# Refining a minibinder against a pyridoxamine 5'-phosphate oxidase domain protein

The target is a Lipomycetaceae protein containing a pyridoxamine 5'-phosphate oxidase N-terminal domain.

Target sequence: MPILADAHEPVDAEEGCSLPAEVISCLKSARFLQLGTSYRDYPHVSLMNYTYIPKGDAVPYEEDAVIVMTSERQTKKFFNITVNSRVSILVHDWVSKQTTNNAPQGLTQFLLSMNQAELSSISATLNGRARIVDDDAEARFFKEKHLASNPTDARLFIDAENVAVIVVKVSSARVADVDNNIVNWKEPGAESTPQLNNAGPNGASHTNGTL

Its site spans a hydrophobic helix bearing Leu107, Phe110 and Leu111, strands carrying Phe32 and Leu47, and a polar stretch from Glu72 to Lys77. The starting binder has 76 residues and meets this site mainly through its third and fourth helices.

Starting sequence: SSSFFSEEEIRRVLDKLIEEFKDELGPEDVEMLRNMSPEMLLTVMSHILESFKVSEEIRREFARLLRSFQYGDFDD

The predicted pose of the binder on its target:
């Protein structure tokens, strides 16, 4: 039995109709993400302000949870999405869940909680598909959701006519903690990321299921 | 590059925030904030603006930072 022929599915790969709780928590607490887009074999990465909309909260436009961003139409990320809907997202949980639900008593106490969270932070790599919202009513709906999570002065930039709404649906996730514990998740029927059975420089230390 | 310009603006808004809270912040707090990466700092400042009373000047400056994420990227 050849080692390559017995390359097992990752043992920690999970399927589910809903994002893992750790991913949801991360998306709710972060305010910014790194967006990966591409045209042919030319990748592009940009830092994006985003809003997470939980499953059920974007009906009738989206039944599943989505990530909403806005971009001027004359950007590289906008062009890439119009010709290639595949996107990647990197997001970090900088704010500790150990922070209480109560407002901090003062700025020093808030900063102390952040310092402790950095020692236990997680990161998530998300893969999915992005679309540009063409319908004016749908665009208005998502812009208002995005504005609700941003300073009121941001309306001048988010609600401008030349600004497009980008909606991302996530189909798979890889979650890593500071100790290199890796959890993989994917939506049922999601297309798998191409993988090589003979791991190269990427090393098996970050992948539990790779031989 | 646009990344260099954005970091400078982030640090400028941070300086205003530190000055506004100078009576609450100790030297170790200021050091921690100044050593944060730009991405972490954006998240932290966003949470500060949500959780604490902050002057309208700083709120407007932070909103202007958010514009850069919609900004056109040049291929010059």
């Amino acid at each position: 039995m050849p080692i390559l022929a017995d390359a097992h599915e990752p043992v920690d790969a999970e399927e589910g109709c809903s994002l893992p709780a750790e991913v949801i928590s991360c998306l709710k607490s972060a305010r910014f993400l790194q967006l990966g887009t591409s045209y042919r074999d030319y990748p592009h990465v940009s830092l994006m302000n985003y809003t997470y909309i939980p499953k059920g909260d974007a009906v009738p436009y989206e039944e599943d949870a989505v990530i909403v961003m806005t971009s001027e139409r004359q950007t590289k990320k906008f062009f890439n999405i119009t010709v290639n809907s595949r996107v990647s997202i990197l997001v970090h949980d900088w704010v500790s869940k150990q922070t209480t639900n109560n407002a901090p008593q003062g700025l020093t106490q808030f900063l102390l909680s952040m310092n402790q969270a950095e020692l236990s932070s997680i990161s998530a790599t998300l893969n999915g598909r992005a679309r540009i919202v063409d319908d004016d009513a749908e665009a208005r709906f998502f812009k208002e959701k995005h504005l609700a999570s941003n300073p009121t002065d941001a309306r001048l930039f988010i609600d401008a006519e030349n600004v497009a709404v980008i909606v991302v649906k996530v189909s798979s996730a890889r979650v890593a903690d500071v100790d290199n514990n890796i959890v993989n998740w994917k939506e049922p029927g999601a297309e798998s990321t191409p993988q090589l059975n003979n791991a190269g420089p990427n090393g098996a230390s970050h992948t539990n299921g790779t031989l | 590059s646009s990344s260099f310009f954005s970091e400078e603006e982030i640090r400028r808004v941070l300086d205003k925030l530190i000055e506004e809270f100078k009576d609450e912040l100790g030297p170790e707090d200021v050091e921690m904030l100044r050593n944060m990466s730009p991405e972490m700092l954006l998240t932290v400042m966003s949470h500060i603006l949500e959780s604490f009373k902050v002057s309208e000047e700083i709120r407007r400056e932070f909103a202007r930072l958010l514009r850069s994420f919609q900004y056109g990227d040049f291929d010059d």

All structures and binding effects here are computed estimates, not measurements. Each mutant is compared with the current lead, initially the starting binder.

## 1. H47K/R67K

The modelled effect of H47K/R67K is to leave binding about unchanged, so the starting binder remains the current lead. In helix 3, Lys47 keeps histidine's hydrogen bond to the backbone of target Ser29 and its contact with Phe110, but brings positive charge near Arg31. In helix 4, Lys67 rests against target Phe157 as arginine does.

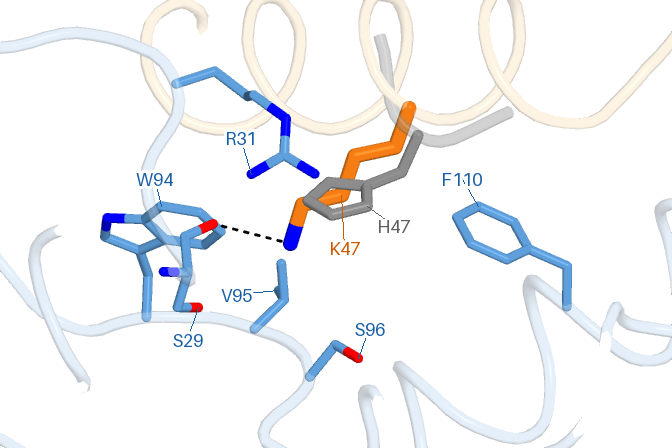
H47K near target Ser29, Arg31 and Phe110, with the old side chain gray, the new one orange and target residues blue. Here and below, any dashes link polar atoms that lie close in one sampled model; only those that persist from model to model count as bonds in the text.

## 2. H47K/F74K

With H47K/F74K, the binder is predicted to rank above the current lead, and replaces it. Loop residue Phe74 has no stable target contact, whereas Lys74 forms a salt bridge with target Glu72 and lies against Gln74 and Thr75. Binder Arg67 also pairs with Glu72. Since Lys47 behaves as in mutant 1, the likelier source of the gain is Lys74, whose charge suits this polar stretch.

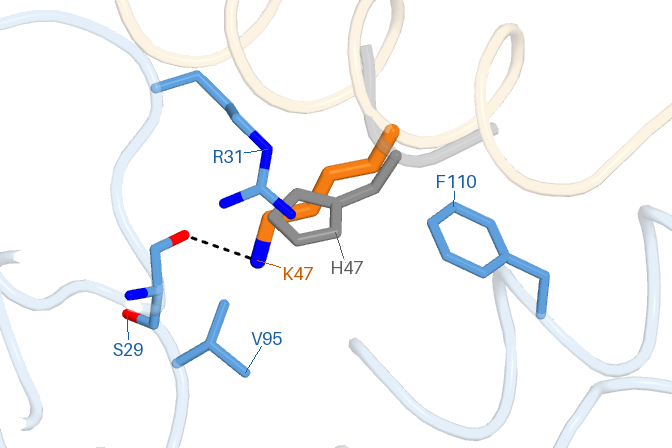
H47K beside target Ser29, Arg31, Val95 and Phe110.

## 3. K47S/R60K

If the binder carries K47S/R60K, it is expected to bind far less strongly, and the current lead stands. Ser47 still touches target Phe110 but loses Ser29 and Arg31, presumably because it is too short. In helix 4, Lys60 only grazes target Asp153, giving up arginine's backbone hydrogen bond. Either loss could matter.

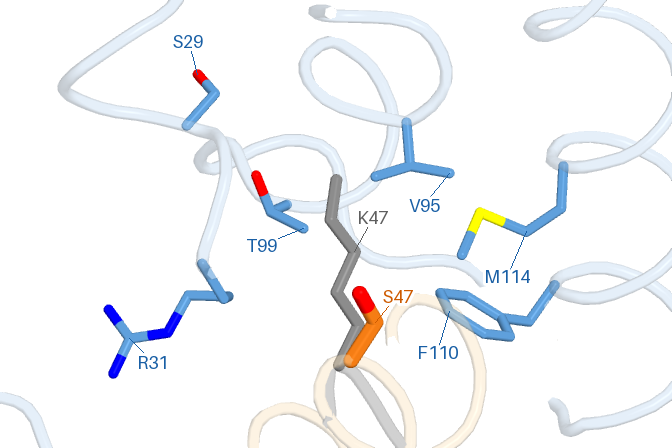
K47S with target Ser29, Arg31 and Phe110.

## 4. E24W/D76E

The prediction is that E24W/D76E greatly weakens binding, so neither substitution is kept. In the loop after helix 1, Trp24 retains a backbone hydrogen bond to target Thr108 but loses glutamate's bond to the Leu107 backbone. Terminal Glu76 loses aspartate's faint contact with target Lys76. Binder Arg67 and Gln70 also lose polar contacts, suggesting a wider disturbance.

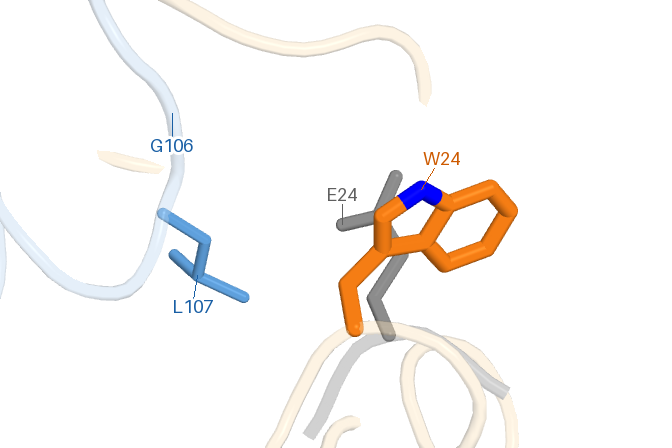
E24W next to target Gly106 and Leu107.

## 5. E24Q/K47I/E50D

E24Q/K47I/E50D places the binder below the current lead in predicted binding and is set aside. Gln24 also loses the bond to the backbone of target Leu107. Ile47 touches target Phe110, but its hydrocarbon side chain cannot hydrogen-bond to Ser29. In helix 3, the shorter Asp50 preserves the salt bridge to target Arg31 without glutamate's packing.

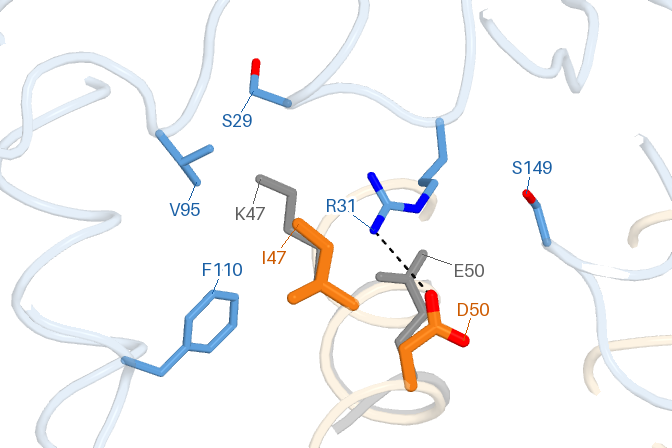
K47I/E50D near target Ser29, Arg31 and Phe110.

## 6. M40F/T43V/R64E

Given M40F/T43V/R64E, the binder is expected to bind more strongly, and it becomes the current lead. In helix 3, Phe40 replaces methionine against target Trp94. Val43 nestles against target Phe32 and Trp94, where threonine only brushes Arg31 and Phe32. In helix 4, Glu64 reaches target Leu156, while arginine has no lasting contact. Trading a hydroxyl for a methyl plausibly suits the aromatic surroundings of position 43, though no substitution is tested alone.

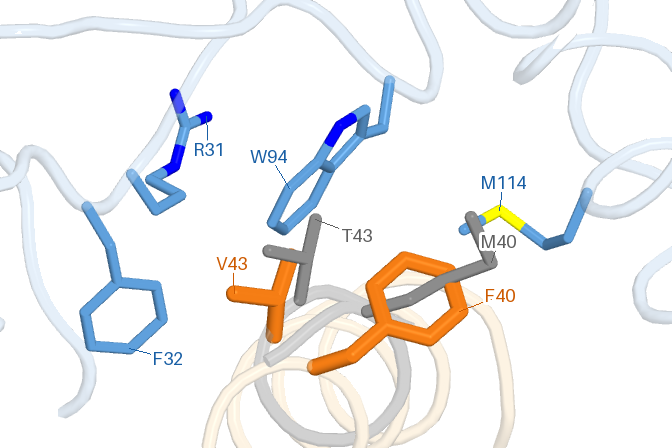
T43V and M40F among target Arg31, Phe32, Trp94 and Met114.

## 7. E24L/L42W/D75E

The model suggests that E24L/L42W/D75E sharply weakens binding, leaving the current lead in place. Leu24 loses the backbone hydrogen bond to target Thr108. In helix 3, Leu42 fits against target Leu47, but Trp42 finds no stable contact, perhaps because it is too bulky. Tail residue Glu75 exchanges a faint contact with target Lys76 for a backbone bond to Gln74, apparently too little to compensate.

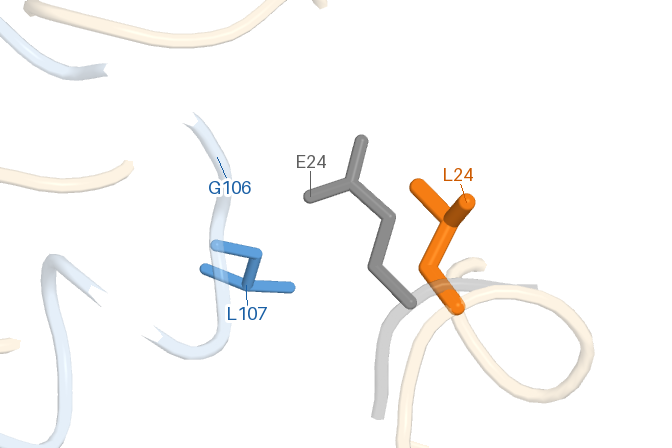
E24L beside target Gly106 and Leu107.

## 8. F40I/R59I

With F40I/R59I, the binder is computed to rank far below the current lead, which is retained. Ile40 scarcely reaches target Trp94, while position 59 in helix 4 only skims Asp153 before and after. Methionine and phenylalanine both reach Trp94, so position 40 may need length as well as hydrophobicity. Binder Tyr71 also loses hydrogen bonds to the backbones of target Thr70 and Phe157.

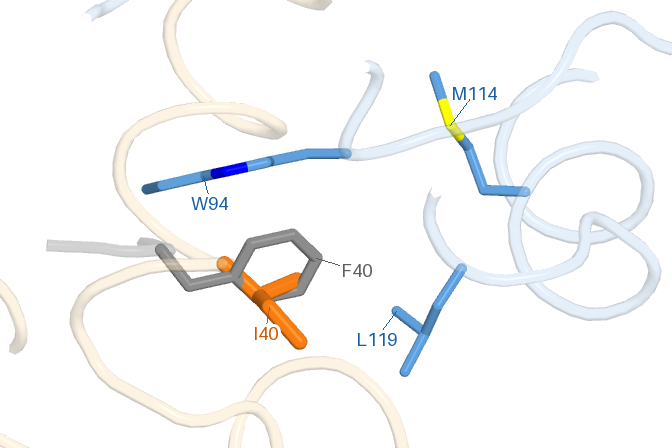
F40I with target Trp94, Met114 and Leu119.

## 9. E24T/R67E

If E24T/R67E is introduced, predicted binding is far weaker, and the mutant is dropped. Thr24 loses the backbone bond to target Thr108. Glu67 trades arginine's salt bridge with target Glu72 for one with Arg155 and leaves Phe157. An acid may be unwelcome near Glu72, but every mutant altered at position 24 has also fared worse, so the cause is uncertain.

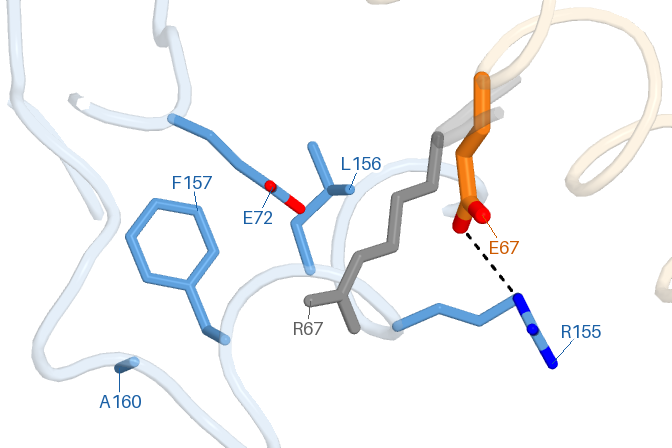
R67E among target Glu72, Arg155, Leu156 and Phe157.

## 10. K47D/D73E

The computed effect of K47D/D73E is much weaker binding, so the current lead stays. Asp47 gains a salt bridge with target Arg31 but loses Ser29 and Val95. In the tail, Asp73 grips target His44, Thr75, Lys76 and Lys77. Glu73 keeps the Lys77 salt bridge and bonds to His44 and Lys76, yet loses the close packing and part of the backbone bonding. Its extra methylene probably spoils the fit.

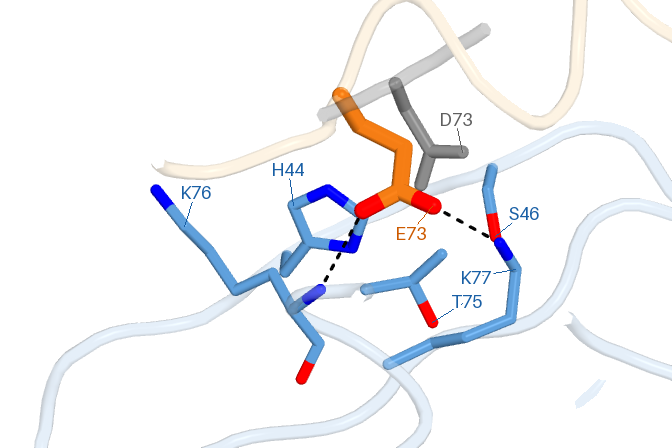
D73E with target His44, Thr75, Lys76 and Lys77.

## 11. L25A/Q70M

With L25A/Q70M, the binder is predicted to outrank the current lead, and takes its place. Loop residue Ala25 gives up most of leucine's contact with target Leu107. In helix 4, Met70 loses glutamine's hydrogen bond to the backbone of target Asn49, but stays against Met48 and Asn49 and adds Phe157. A flexible nonpolar chain plausibly suits this pocket, although Ala25 may contribute. Binder Glu24 loses its bond to target Thr108, so that bond appears dispensable.

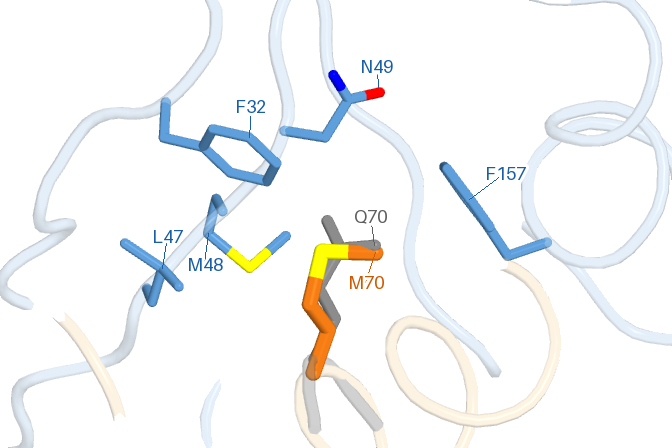
Q70M among target Phe32, Met48, Asn49 and Phe157.

## 12. S2N/R59K/R67K

A binder carrying S2N/R59K/R67K is expected to bind about as strongly, so the current lead holds. Position 2 in helix 1 has no stable contact either way, and Lys59, like arginine, only grazes target Asp153. Lys67 stays against target Phe157 and exchanges the Glu72 salt bridge for a hydrogen bond to the Leu156 backbone.

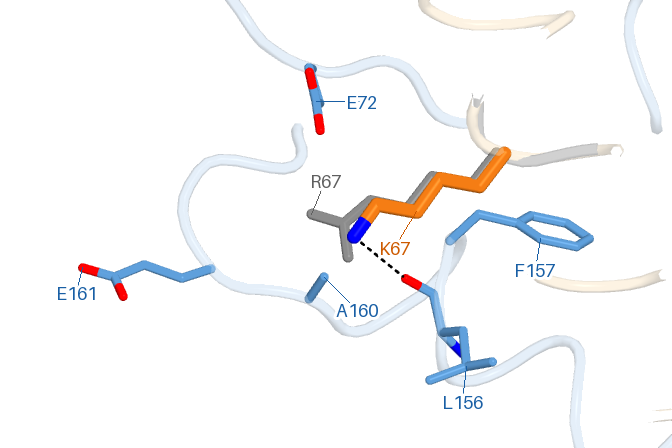
R67K near target Glu72, Leu156 and Phe157.

## 13. I48M/D73H

The prediction is that I48M/D73H greatly weakens binding, and neither substitution is adopted. In helix 3, Met48 retains isoleucine's contacts with target Leu107 and Phe110. His73, however, loses aspartate's whole network, and the binder shifts on the target. A larger ring lacking negative charge seems a poor replacement for the short carboxylate beside target His44 and Lys77.

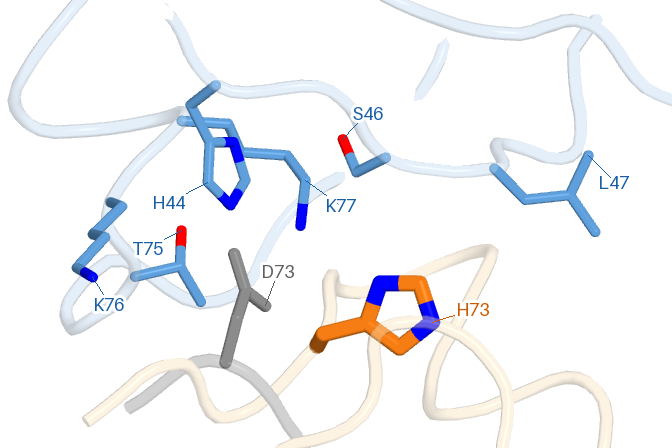
D73H with target His44, Thr75, Lys76 and Lys77.

## 14. R59K/R67K

With R59K/R67K, the binder is modelled to rank alongside the current lead, which remains. Lys59 again hardly meets target Asp153, and Lys67 again touches Phe157 and bonds to the Leu156 backbone. Losing this salt bridge to target Glu72 therefore seems insufficient to explain mutant 9.

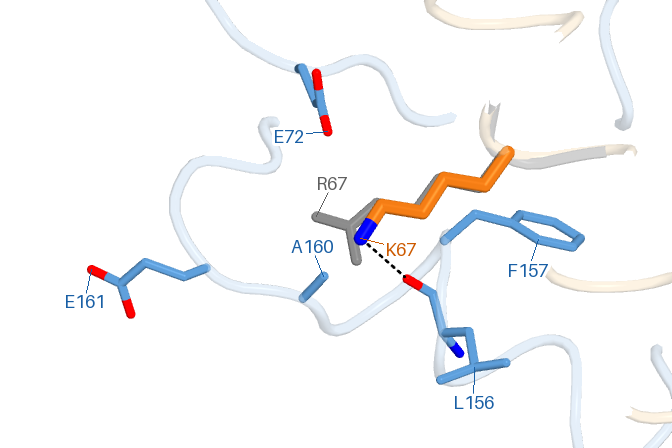
R67K beside target Glu72, Leu156 and Phe157.

## 15. S2N/R59K

If the binder receives S2N/R59K, it is expected to bind about as well, and the current lead is kept. Asn2, like serine, has no stable target contact, and Lys59 stays at the fringe of target Asp153. These peripheral positions appear to tolerate conservative substitutions.

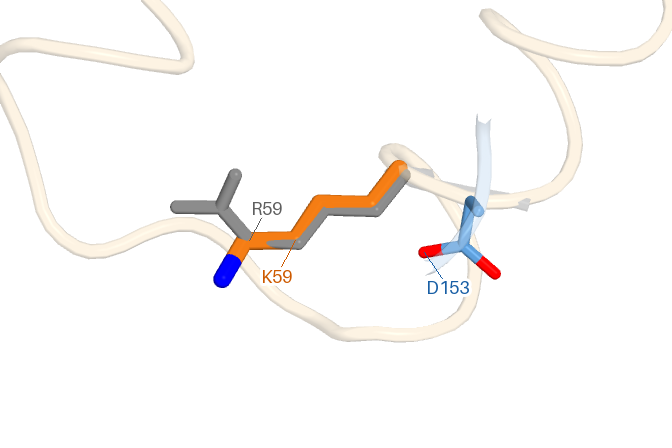
R59K next to target Asp153.

## What the target asks of a binder

The best design overall is mutant 11, which accumulates L25A/M40F/T43V/H47K/R64E/Q70M/F74K. It is predicted to bind far better than the starting binder, with a confidently modelled interface.

Final sequence: SSSFFSEEEIRRVLDKLIEEFKDEAGPEDVEMLRNMSPEFLLVVMSKILESFKVSEEIRREFAELLRSFMYGDKDD

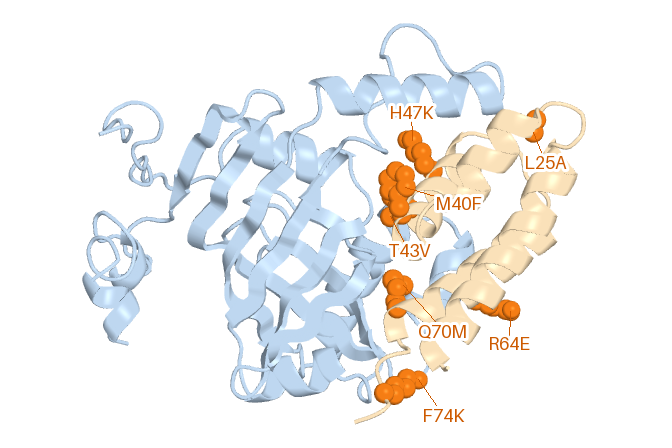
The final complex, with the target pale blue, the binder pale orange and side chains that differ from the start as orange spheres.

The predictions favor a hydrophobic face on helix 3: binder Phe40 against target Trp94, Leu42 against Leu47, Val43 against Phe32, and Ile48 against Leu107 and Phe110. Binder Phe21, Met32, Leu33 and Phe52 cover more of the target's hydrophobic helix, though they are never varied. In helix 4, nonpolar Met70 and aromatic Tyr71 meet target Phe157.

Among polar positions, the predictions favor aspartate at binder position 73, facing target His44 and Lys77, and lysine at 74, facing Glu72. Position 67 accepts arginine or lysine, position 47 lysine or histidine, and Glu50 pairs with target Arg31.

They argue against replacing binder Glu24 or Asp73, and against isoleucine at 40, tryptophan at 42, serine, isoleucine or aspartate at 47, and glutamate at 67. Each warning is provisional, because every mutant combines substitutions.